Engineer: The target is a probable uroporphyrin-III c-methyltransferase, with this sequence: MAKVGVRVKVKRIYWPRDPDDGPWVLVERLWPRGVRRGSVDLWMKEAAPSPELRKWFSHDPSKWEEFRTRYLEELSRNPAVEELLEIARRGNVTLVYSARDEEHNGAVVLREFLEKALEG

The starting nanobody, numbered sequentially along its chain, is: QVQLQESGGGLVQAGGSLRLSCAASGNIDDLKLTGWYRQAPGKERELVASILFGILTRYADSVKGRFTISRDNAKNTVYLQMNSLKPEDTAVYYCAAAEFVEVSTPFGSEEGYDYWGQGTQVTVSS

A model of the two together, with the target as the first chain:
Amino acid sequence: MAKVGVRVKVKRIYWPRDPDDGPWVLVERLWPRGVRRGSVDLWMKEAAPSPELRKWFSHDPSKWEEFRTRYLEELSRNPAVEELLEIARRGNVTLVYSARDEEHNGAVVLREFLEKALEG
Amino acid sequence: QVQLQESGGGLVQAGGSLRLSCAASGNIDDLKLTGWYRQAPGKERELVASILFGILTRYADSVKGRFTISRDNAKNTVYLQMNSLKPEDTAVYYCAAAEFVEVSTPFGSEEGYDYWGQGTQVTVSS
């Protein structure tokens, strides 16, 4: 279908930017080591997992399903996400993360949340 | 390093219109957020309007429906079209911009802007 016409991408922040990425949005509370300020377009640290949830998860894949559930709940109550939704409605956006685990990170969960919100 | 230069201010009668311009040095595409602030005598500087990525606009409640922010990338310029001006709009208007946007600060906060113009006076007479 001519869906909403937007694509939410997820990339590691250390990978090259592609022409169709749209804005690069960092959703982590701490600025990643070795990343220049100009490498991203938007830093939305208030939409990142809470410090308590991030510390509890500690990148442990065995905790993934509970982390995913808790972060989705945080996102459902987080007013900062509304601005990100508005950006995503207008075009492609790329969520960037610094973790080595490409499958078990906050950006993956945030993409899921945004995609559901955009499609309804 | 980015320099911002406002123009278009002046004296206008209530009900009139003005268009403010803000010319940016360098490539305006690198300025992810641009906005207009104003400061009336004896008051704190306040956000009037902002535009993020050239598309997402926000306005102070006091100017909604009367003012329009826009950006012309070819001219490297941000505009503020001000219609139905009131004496309460009298202020020095400042252009501001940021190359990088951190949303953790309250929207409209001056701390999110890296560059500021010198200001242009707008005076609205009764």
């Amino acid at each position: 279908m001519a869906k909403v016409g937007v694509r939410v991408k997820v990339k590691r922040i250390y990978w090259p930017r592609d022409p169709d990425d749209g804005p690069w949005v960092l959703v982590e509370r701490l600025w990643p080591r070795g990343v220049r300020r100009g490498s991203v377009d938007l830093w939305m640290k208030e939409a990142a997992p809470s410090p308590e949830l991030r510390k509890w998860f500690s990148h442990d894949p065995s905790k993934w399903e509970e982390f995913r559930t808790r972060y989705l709940e945080e996102l459902s109550r987080n007013p900062a996400v509304e601005e990100l939704l508005e950006i995503a409605r207008r075009g492609n956006v790329t969520l960037v993360y610094s973790a080595r685990d490409e499958e078990h990170n906050g950006a993956v969960v945030l993409r899921e949340f945004l995609e559901k919100a955009l499609e309804g | 390093q980015v320099q911002l230069q406002e123009s278009g201010g002046g004296l206008v009668q209530a009900g009139g219109s003005l268009r403010l311009s803000c010319a940016a040095s360098g490539n305006i595409d690198d300025l992810k957020l641009t906005g207009w602030y104003r400061q009336a005598p004896g008051k704190e500087r306040e956000l009037v309007a902002s535009i993020l990525f050239g598309i997402l606009t926000r306005y102070a409640d006091s100017v909604k429906g009367r003012f329009t922010i826009s950006r012309d990338n070819a001219k490297n310029t941000v505009y503020l079209q001000m219609n139905s001006l009131k004496p309460e709009d009298t202020a020095v208007y400042y252009c501001a911009a940021a190359e990088f946007v951190e949303v953790s600060t309250p929207f409209g906060s001056e701390e999110g802007y890296d560059y500021w113009g010198q200001g242009t006076q707008v005076t609205v007479s009764s």

Analyst: All structures here are computed, and every effect on binding is predicted from them rather than measured.

Engineer: What happens with Phe53His in the binder's CDR2, together with Phe100Met and Glu102Arg in CDR3?

Analyst: The starting design has no reliable placement on the target, so the old residues have no contacts to cite. Predicted affinity is lower. The variant is just as uncertainly placed, which leaves the drop unexplained.

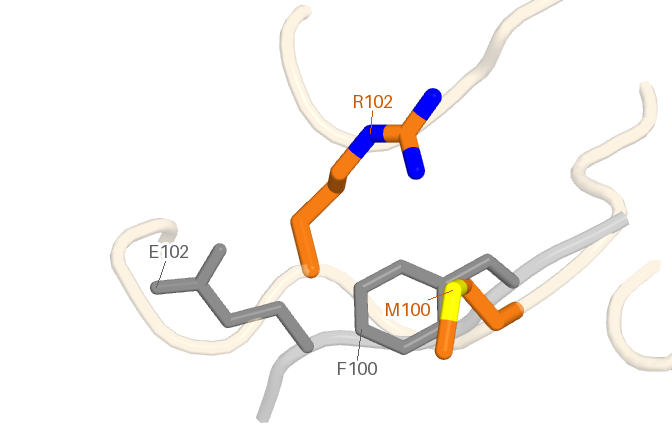
Phe100Met and Glu102Arg, with the old binder laid onto the new pose, old side chains gray, new ones orange, and no target residue (blue in the close-ups) near enough to draw. These views use one predicted model apiece and draw its polar contacts as dashes; the text counts only contacts that most of the models share.

Engineer: What about Leu56Ile, in CDR2?

Analyst: Leu56 has no dependable partners in the starting model. Predicted affinity is essentially unchanged. Swapping these similar hydrophobic residues leaves the pose unresolved, and the starting design remains the parent sequence.

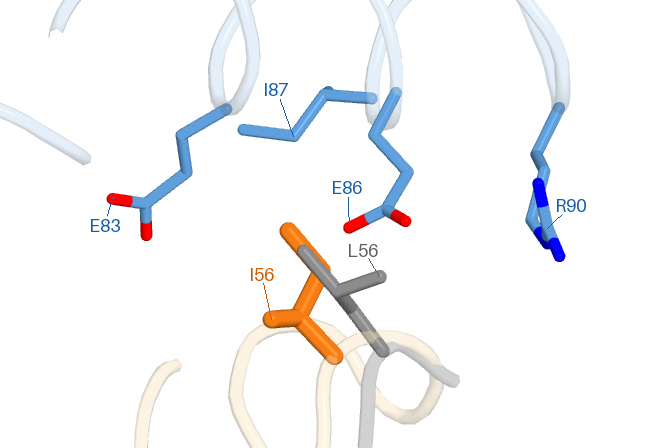
Leu56Ile with the target's Glu83, Glu86, Ile87 and Arg90.

Engineer: And Val101Leu, in CDR3?

Analyst: What Val101 touches is also uncertain. The longer side chain gives lower predicted affinity, and without a trustworthy pose I cannot say why.

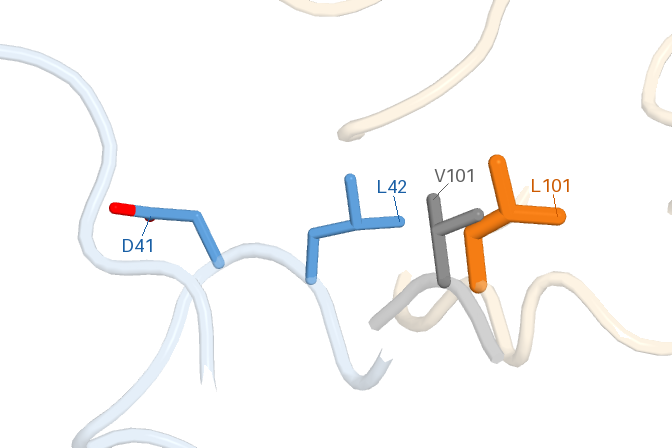
Val101Leu with the target's Asp41 and Leu42.

Engineer: Suppose CDR3 takes Val101Lys and Val103Arg together.

Analyst: Neither valine has established contacts, and predicted affinity is lower for the pair. Both mutations replace a small hydrophobic group with a long, charged one, but the binder still has no settled position, so neither can be singled out.

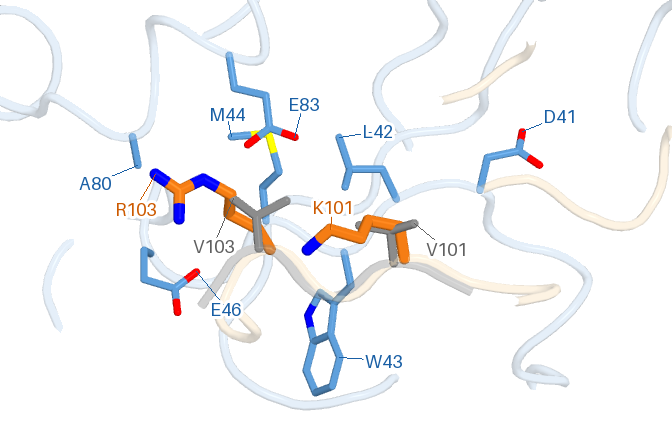
Val101Lys and Val103Arg with target residues including Asp41, Leu42, Trp43, Met44 and Glu83.

Engineer: How does Phe53Leu fare?

Analyst: Phe53's partners are unknown in the parent sequence. With leucine, predicted affinity is higher, and the complex takes on a credible pose. Leu53 rests against the target's loop residue Pro23 and helix residue Ile87. A branched aliphatic side chain may fit between these nonpolar groups more easily than a broad ring. This variant becomes the parent sequence.

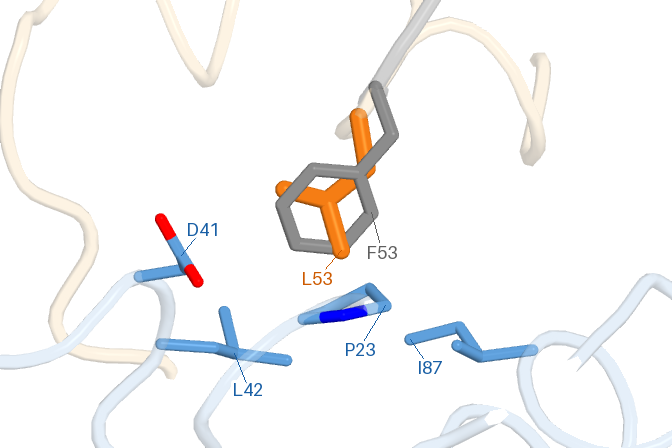
Phe53Leu with the target's Pro23, Asp41, Leu42 and Ile87.

Engineer: What of Arg58Tyr in CDR2 combined with Val101Tyr?

Analyst: Arg58 lies against the target's Glu83 and forms a salt bridge with it. Val101 touches the target's Leu42 and makes a backbone-to-backbone hydrogen bond with Trp43. Predicted affinity comes out lower. Tyr101 keeps the valine's interactions, while Tyr58 has no lasting contact. The lost salt bridge is the likelier cause, though the mutations are not separated.

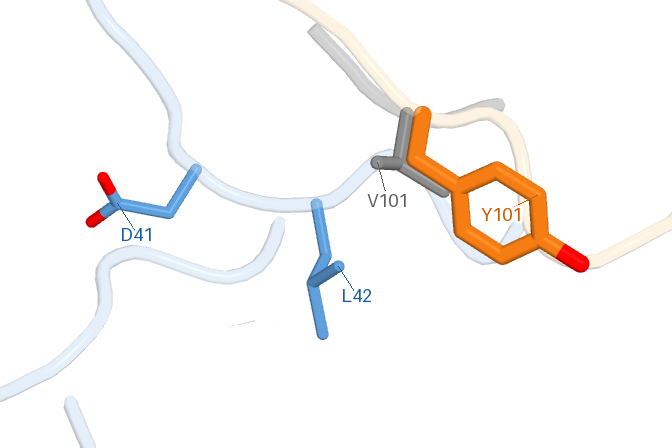
Val101Tyr with the target's Asp41 and Leu42.

Engineer: What does Leu56Pro do?

Analyst: Leu56 sits on the target helix, against Glu83, Glu86 and Ile87. Proline leaves the predicted affinity lower. It only grazes the target's Arg90, and the binder's neighboring Ile55 loses its backbone hydrogen bond to that arginine. Proline has less reach and restricts the backbone, so it probably costs both packing and loop shape.

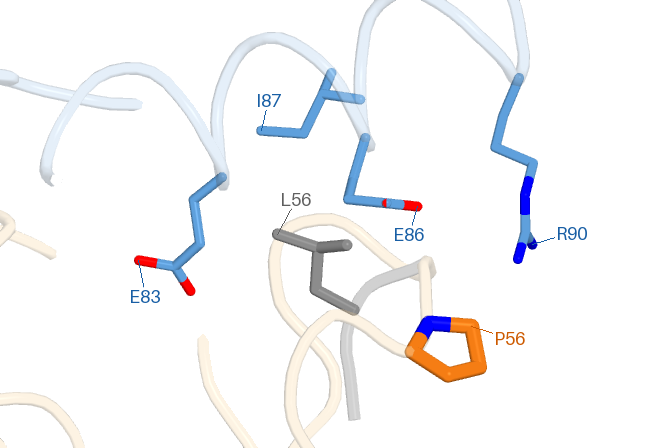
Leu56Pro with the target's Glu83, Glu86, Ile87 and Arg90.

Engineer: Take Leu53Gly with Phe100Tyr.

Analyst: Leu53 contacts the target's Pro23 and Ile87, and Phe100 contacts its Trp31, Arg37 and Trp43. Predicted affinity is far lower, and the model no longer places the binder reliably. Glycine removes the side chain whose arrival settled the pose, a plausible cause, but tyrosine's added hydroxyl could also contribute.

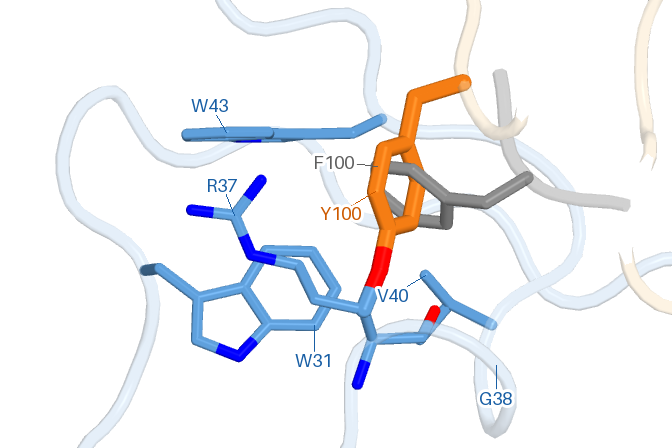
Phe100Tyr with the target's Trp31, Arg37, Gly38, Val40 and Trp43.

Engineer: And Leu56Tyr?

Analyst: This again replaces the leucine lying on the target's Glu83, Glu86 and Ile87. The result is lower predicted affinity. Tyr56 contacts Ile87 and Arg90 and hydrogen-bonds to the Ile87 backbone, but it leaves the glutamates. The binder's Ile55 also stops packing against Ile87 and Arg90, and its Val103 loses the target's Leu42. The ring seems to disturb the surrounding fit by more than its hydrogen bond repays.

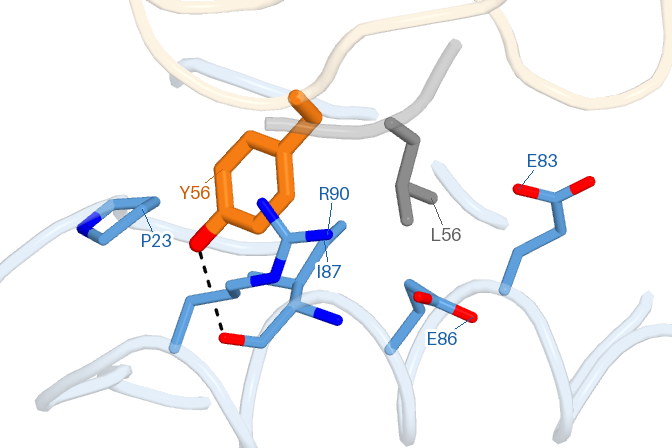
Leu56Tyr with the target's Pro23, Glu83, Glu86, Ile87 and Arg90.

Engineer: What happens with Val103Leu?

Analyst: Val103 nestles against the target's Leu42 and Met44, with its backbone hydrogen-bonded to that of Trp43. Predicted affinity stays about level. Leucine keeps the same interactions, suggesting that this hydrophobic spot accepts either size. The parent sequence keeps valine.

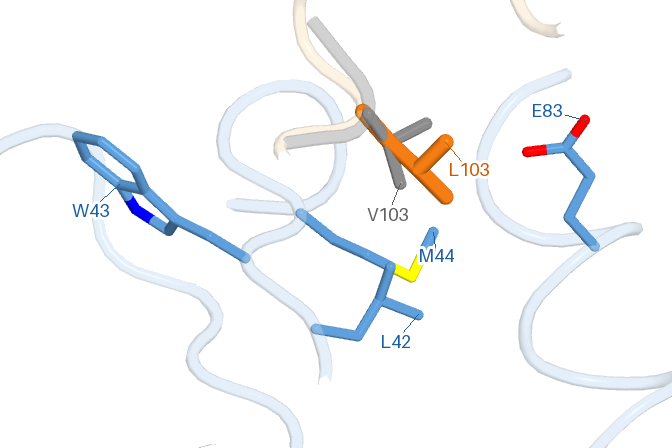
Val103Leu with the target's Leu42, Trp43, Met44 and Glu83.

Engineer: How about Ile55Arg, in CDR2?

Analyst: Ile55 leans on the target's Ile87 and Arg90, and its backbone hydrogen-bonds to Arg90. Arginine makes the predicted affinity higher. It keeps that bond, lies along Pro23, Arg90 and Gly91, and adds hydrogen bonds to the backbones of Ile87, Gly91 and Asn92. The target helix ends here, and helix ends typically expose carbonyl oxygens that suit a positively charged hydrogen-bond donor. That probably explains the gain, and Arg55 is carried forward.

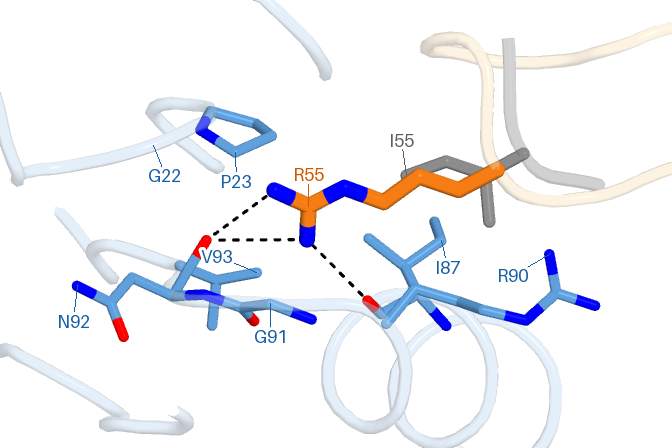
Ile55Arg with target residues including Pro23, Ile87, Arg90, Gly91 and Asn92.

Engineer: What about Glu99Asp, in CDR3?

Analyst: Glu99 has no consistent contact with the target. There is no appreciable change in predicted affinity. Asp99 stays out of contact too, and although a salt bridge appears between the binder's Asp114 and the target's Arg37, it brings no evident benefit. The mutation is not kept.

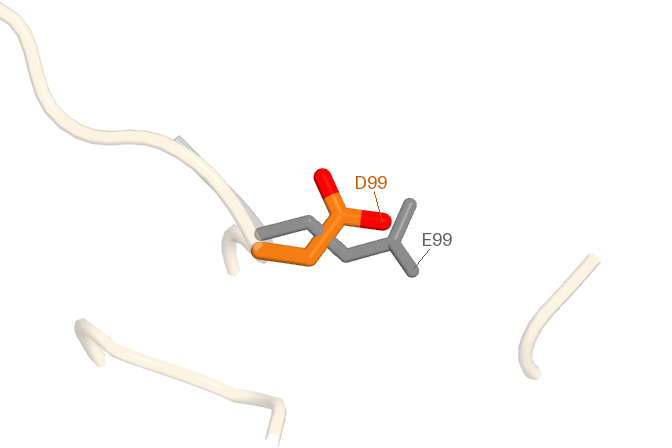
Glu99Asp, with no target residue near enough to draw.

Engineer: Consider Phe100Leu, Val103Leu and Gly112Arg together, all in CDR3.

Analyst: Phe100 touches the target's Trp31, Arg37 and Trp43. Val103 has its contacts with Leu42, Met44 and the Trp43 backbone, while Gly112 makes no stable contact. Together the mutations give higher predicted affinity.

Leu100 keeps the ring's partners and adds Val40 and Leu42, Leu103 preserves the valine's contacts, and Arg112 forms a salt bridge with the target's Glu83. Elsewhere, the binder's Leu52 reaches Ile87, while its Glu102 loses Trp43 and a salt bridge with Lys45. Val103Leu was neutral alone, so the wider packing at 100 or the new charge pair probably matters more, though neither is isolated. All three enter the parent sequence.

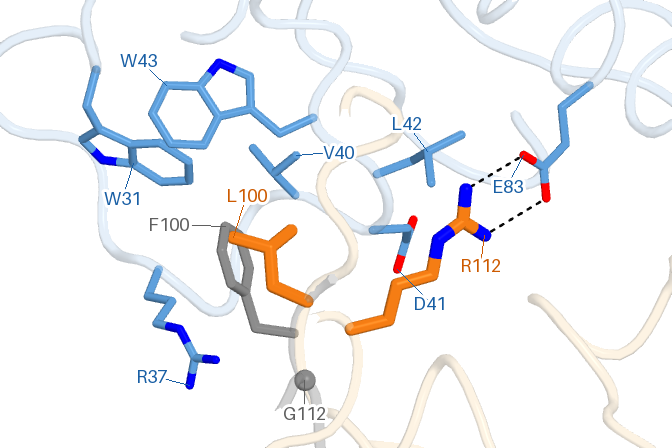
Phe100Leu and Gly112Arg with target residues including Trp31, Arg37, Val40, Leu42, Trp43 and Glu83.

Engineer: What do Glu102Asp and Phe107Pro do in that same loop?

Analyst: Glu102 now rests on the target's Lys45, close to the like-charged Glu46, and Phe107 only brushes Glu83. Predicted affinity is higher with this pair. Asp102 makes just glancing contact with Trp43 and Lys45, and Pro107 remains marginal at Glu83. The shorter acid may ease repulsion, or proline may steady the loop, but the contacts do not settle it. Both are carried forward.

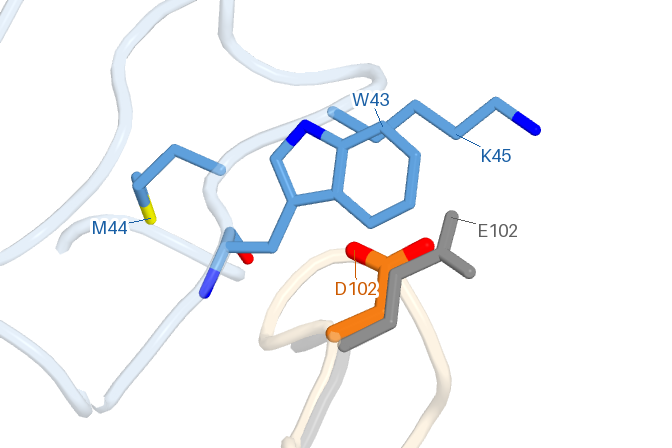
Glu102Asp with the target's Trp43, Met44 and Lys45.

Engineer: Suppose we combine Arg55Gln, Leu100Phe and Arg112Gly.

Analyst: Arg55 holds the end of the target helix, Leu100 contacts Trp31, Val40, Asp41, Leu42 and Trp43, and Arg112 pairs with Glu83. Predicted affinity ends up much lower. Gln55 merely rests on Arg90, without the hydrogen bonds. Phe100 gains Arg37 but loses Asp41 and Leu42, and Gly112 offers no contact. The binder's Leu103 also loses the target's Leu84. New packing of the binder's Val101 on Leu42 and Ser104 on Lys45 apparently cannot compensate, though the loss cannot be assigned to any one mutation.

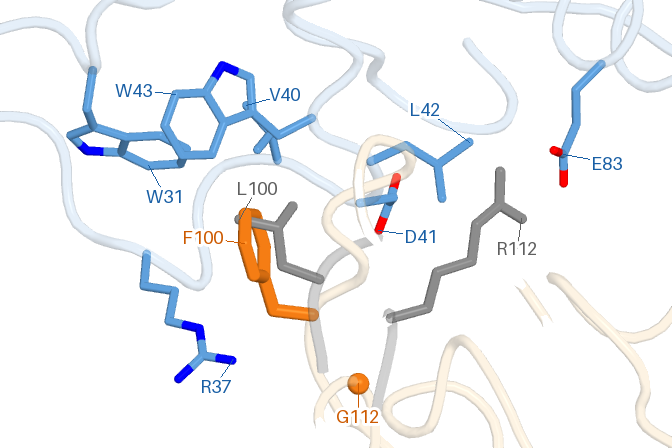
Leu100Phe and Arg112Gly with target residues including Trp31, Arg37, Val40, Leu42, Trp43 and Glu83.

Engineer: And Asp30Arg, in CDR1?

Analyst: Asp30 does not engage the target in any sustained way. Reversing its charge leaves predicted affinity much the same. Arg30 finds no partner either, which probably explains the indifference, and the parent sequence stands.

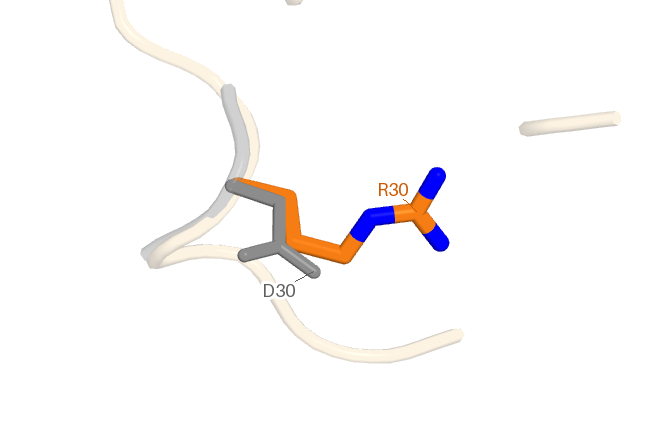
Asp30Arg, with no target residue near enough to draw.

Engineer: What happens with Leu103Arg?

Analyst: Leu103 is now set against the target's Leu42, Met44, Glu83 and Leu84, with the backbone hydrogen bond to Trp43. Predicted affinity is sharply lower. Arg103 keeps that bond, adds packing on Trp43 and forms a salt bridge with Glu83, but loses Leu84. A few neighboring contacts appear, while the binder's Leu100 loses Trp43 and its Ser104 loses both packing and a hydrogen bond with Glu46. A long, charged side chain probably fits this largely hydrophobic site poorly and shifts the loop, despite the salt bridge.

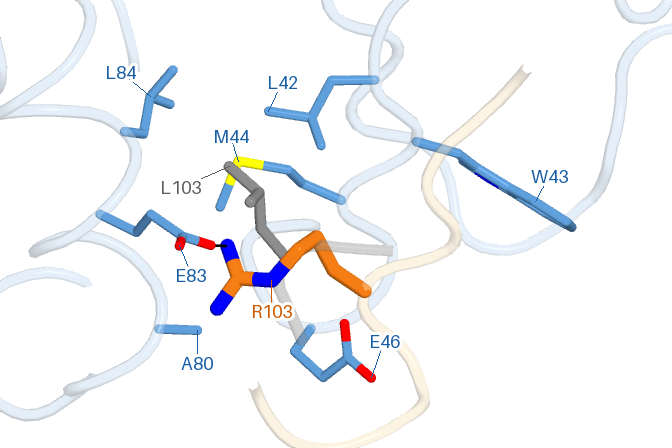
Leu103Arg with target residues including Leu42, Trp43, Met44, Glu46, Glu83 and Leu84.

Engineer: Which design is best overall?

Analyst: It is the one carrying Phe53Leu, Ile55Arg, Phe100Leu, Glu102Asp, Val103Leu, Phe107Pro and Gly112Arg. Its predicted affinity is far higher than that of the starting design, and its interface is modelled with confidence.

Its sequence is: QVQLQESGGGLVQAGGSLRLSCAASGNIDDLKLTGWYRQAPGKERELVASILLGRLTRYADSVKGRFTISRDNAKNTVYLQMNSLKPEDTAVYYCAAAELVDLSTPPGSEERYDYWGQGTQVTVSS

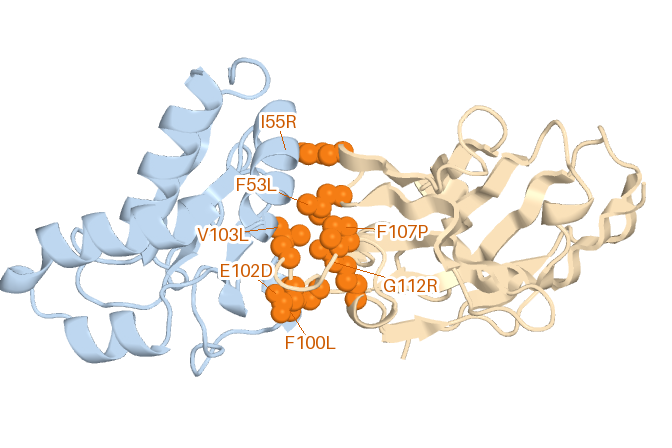
The whole final complex, with the target pale blue, the binder pale orange and the side chains that differ from the start as orange spheres.

Engineer: What does this target want from a binder?

Analyst: The predictions favor aliphatic packing supported by backbone hydrogen bonds and well-placed positive charges. In CDR2, that means leucine at 53 against the target's Pro23, Leu42 and Ile87, leucine at 56 on Glu86 and Ile87, and arginine at 55 bonding to the backbone where the helix ends.

In CDR3, they favor Leu100 against the target's Trp31 and the stretch from Val40 to Trp43, with leucine or valine at 103 beside Leu42 and Met44. The backbones of binder residues 101 and 103 pair with the target's Trp43, and the binder's Ser104 bonds to the Glu46 backbone. Around this core, the binder's Arg58 and Arg112 pair with the target's Glu83, and its Lys32 with Asp41. Asp102 and Pro107 are favored as a pair, while the changes at 30 and 99 make little difference.

The predictions argue against proline or tyrosine at 56 and arginine at 103. Less firmly, they disfavor enlarging Val101, putting glycine or an aromatic ring at 53, and removing the interface arginines. An added salt bridge or hydrogen bond is not favored when it comes at the expense of the surrounding packing.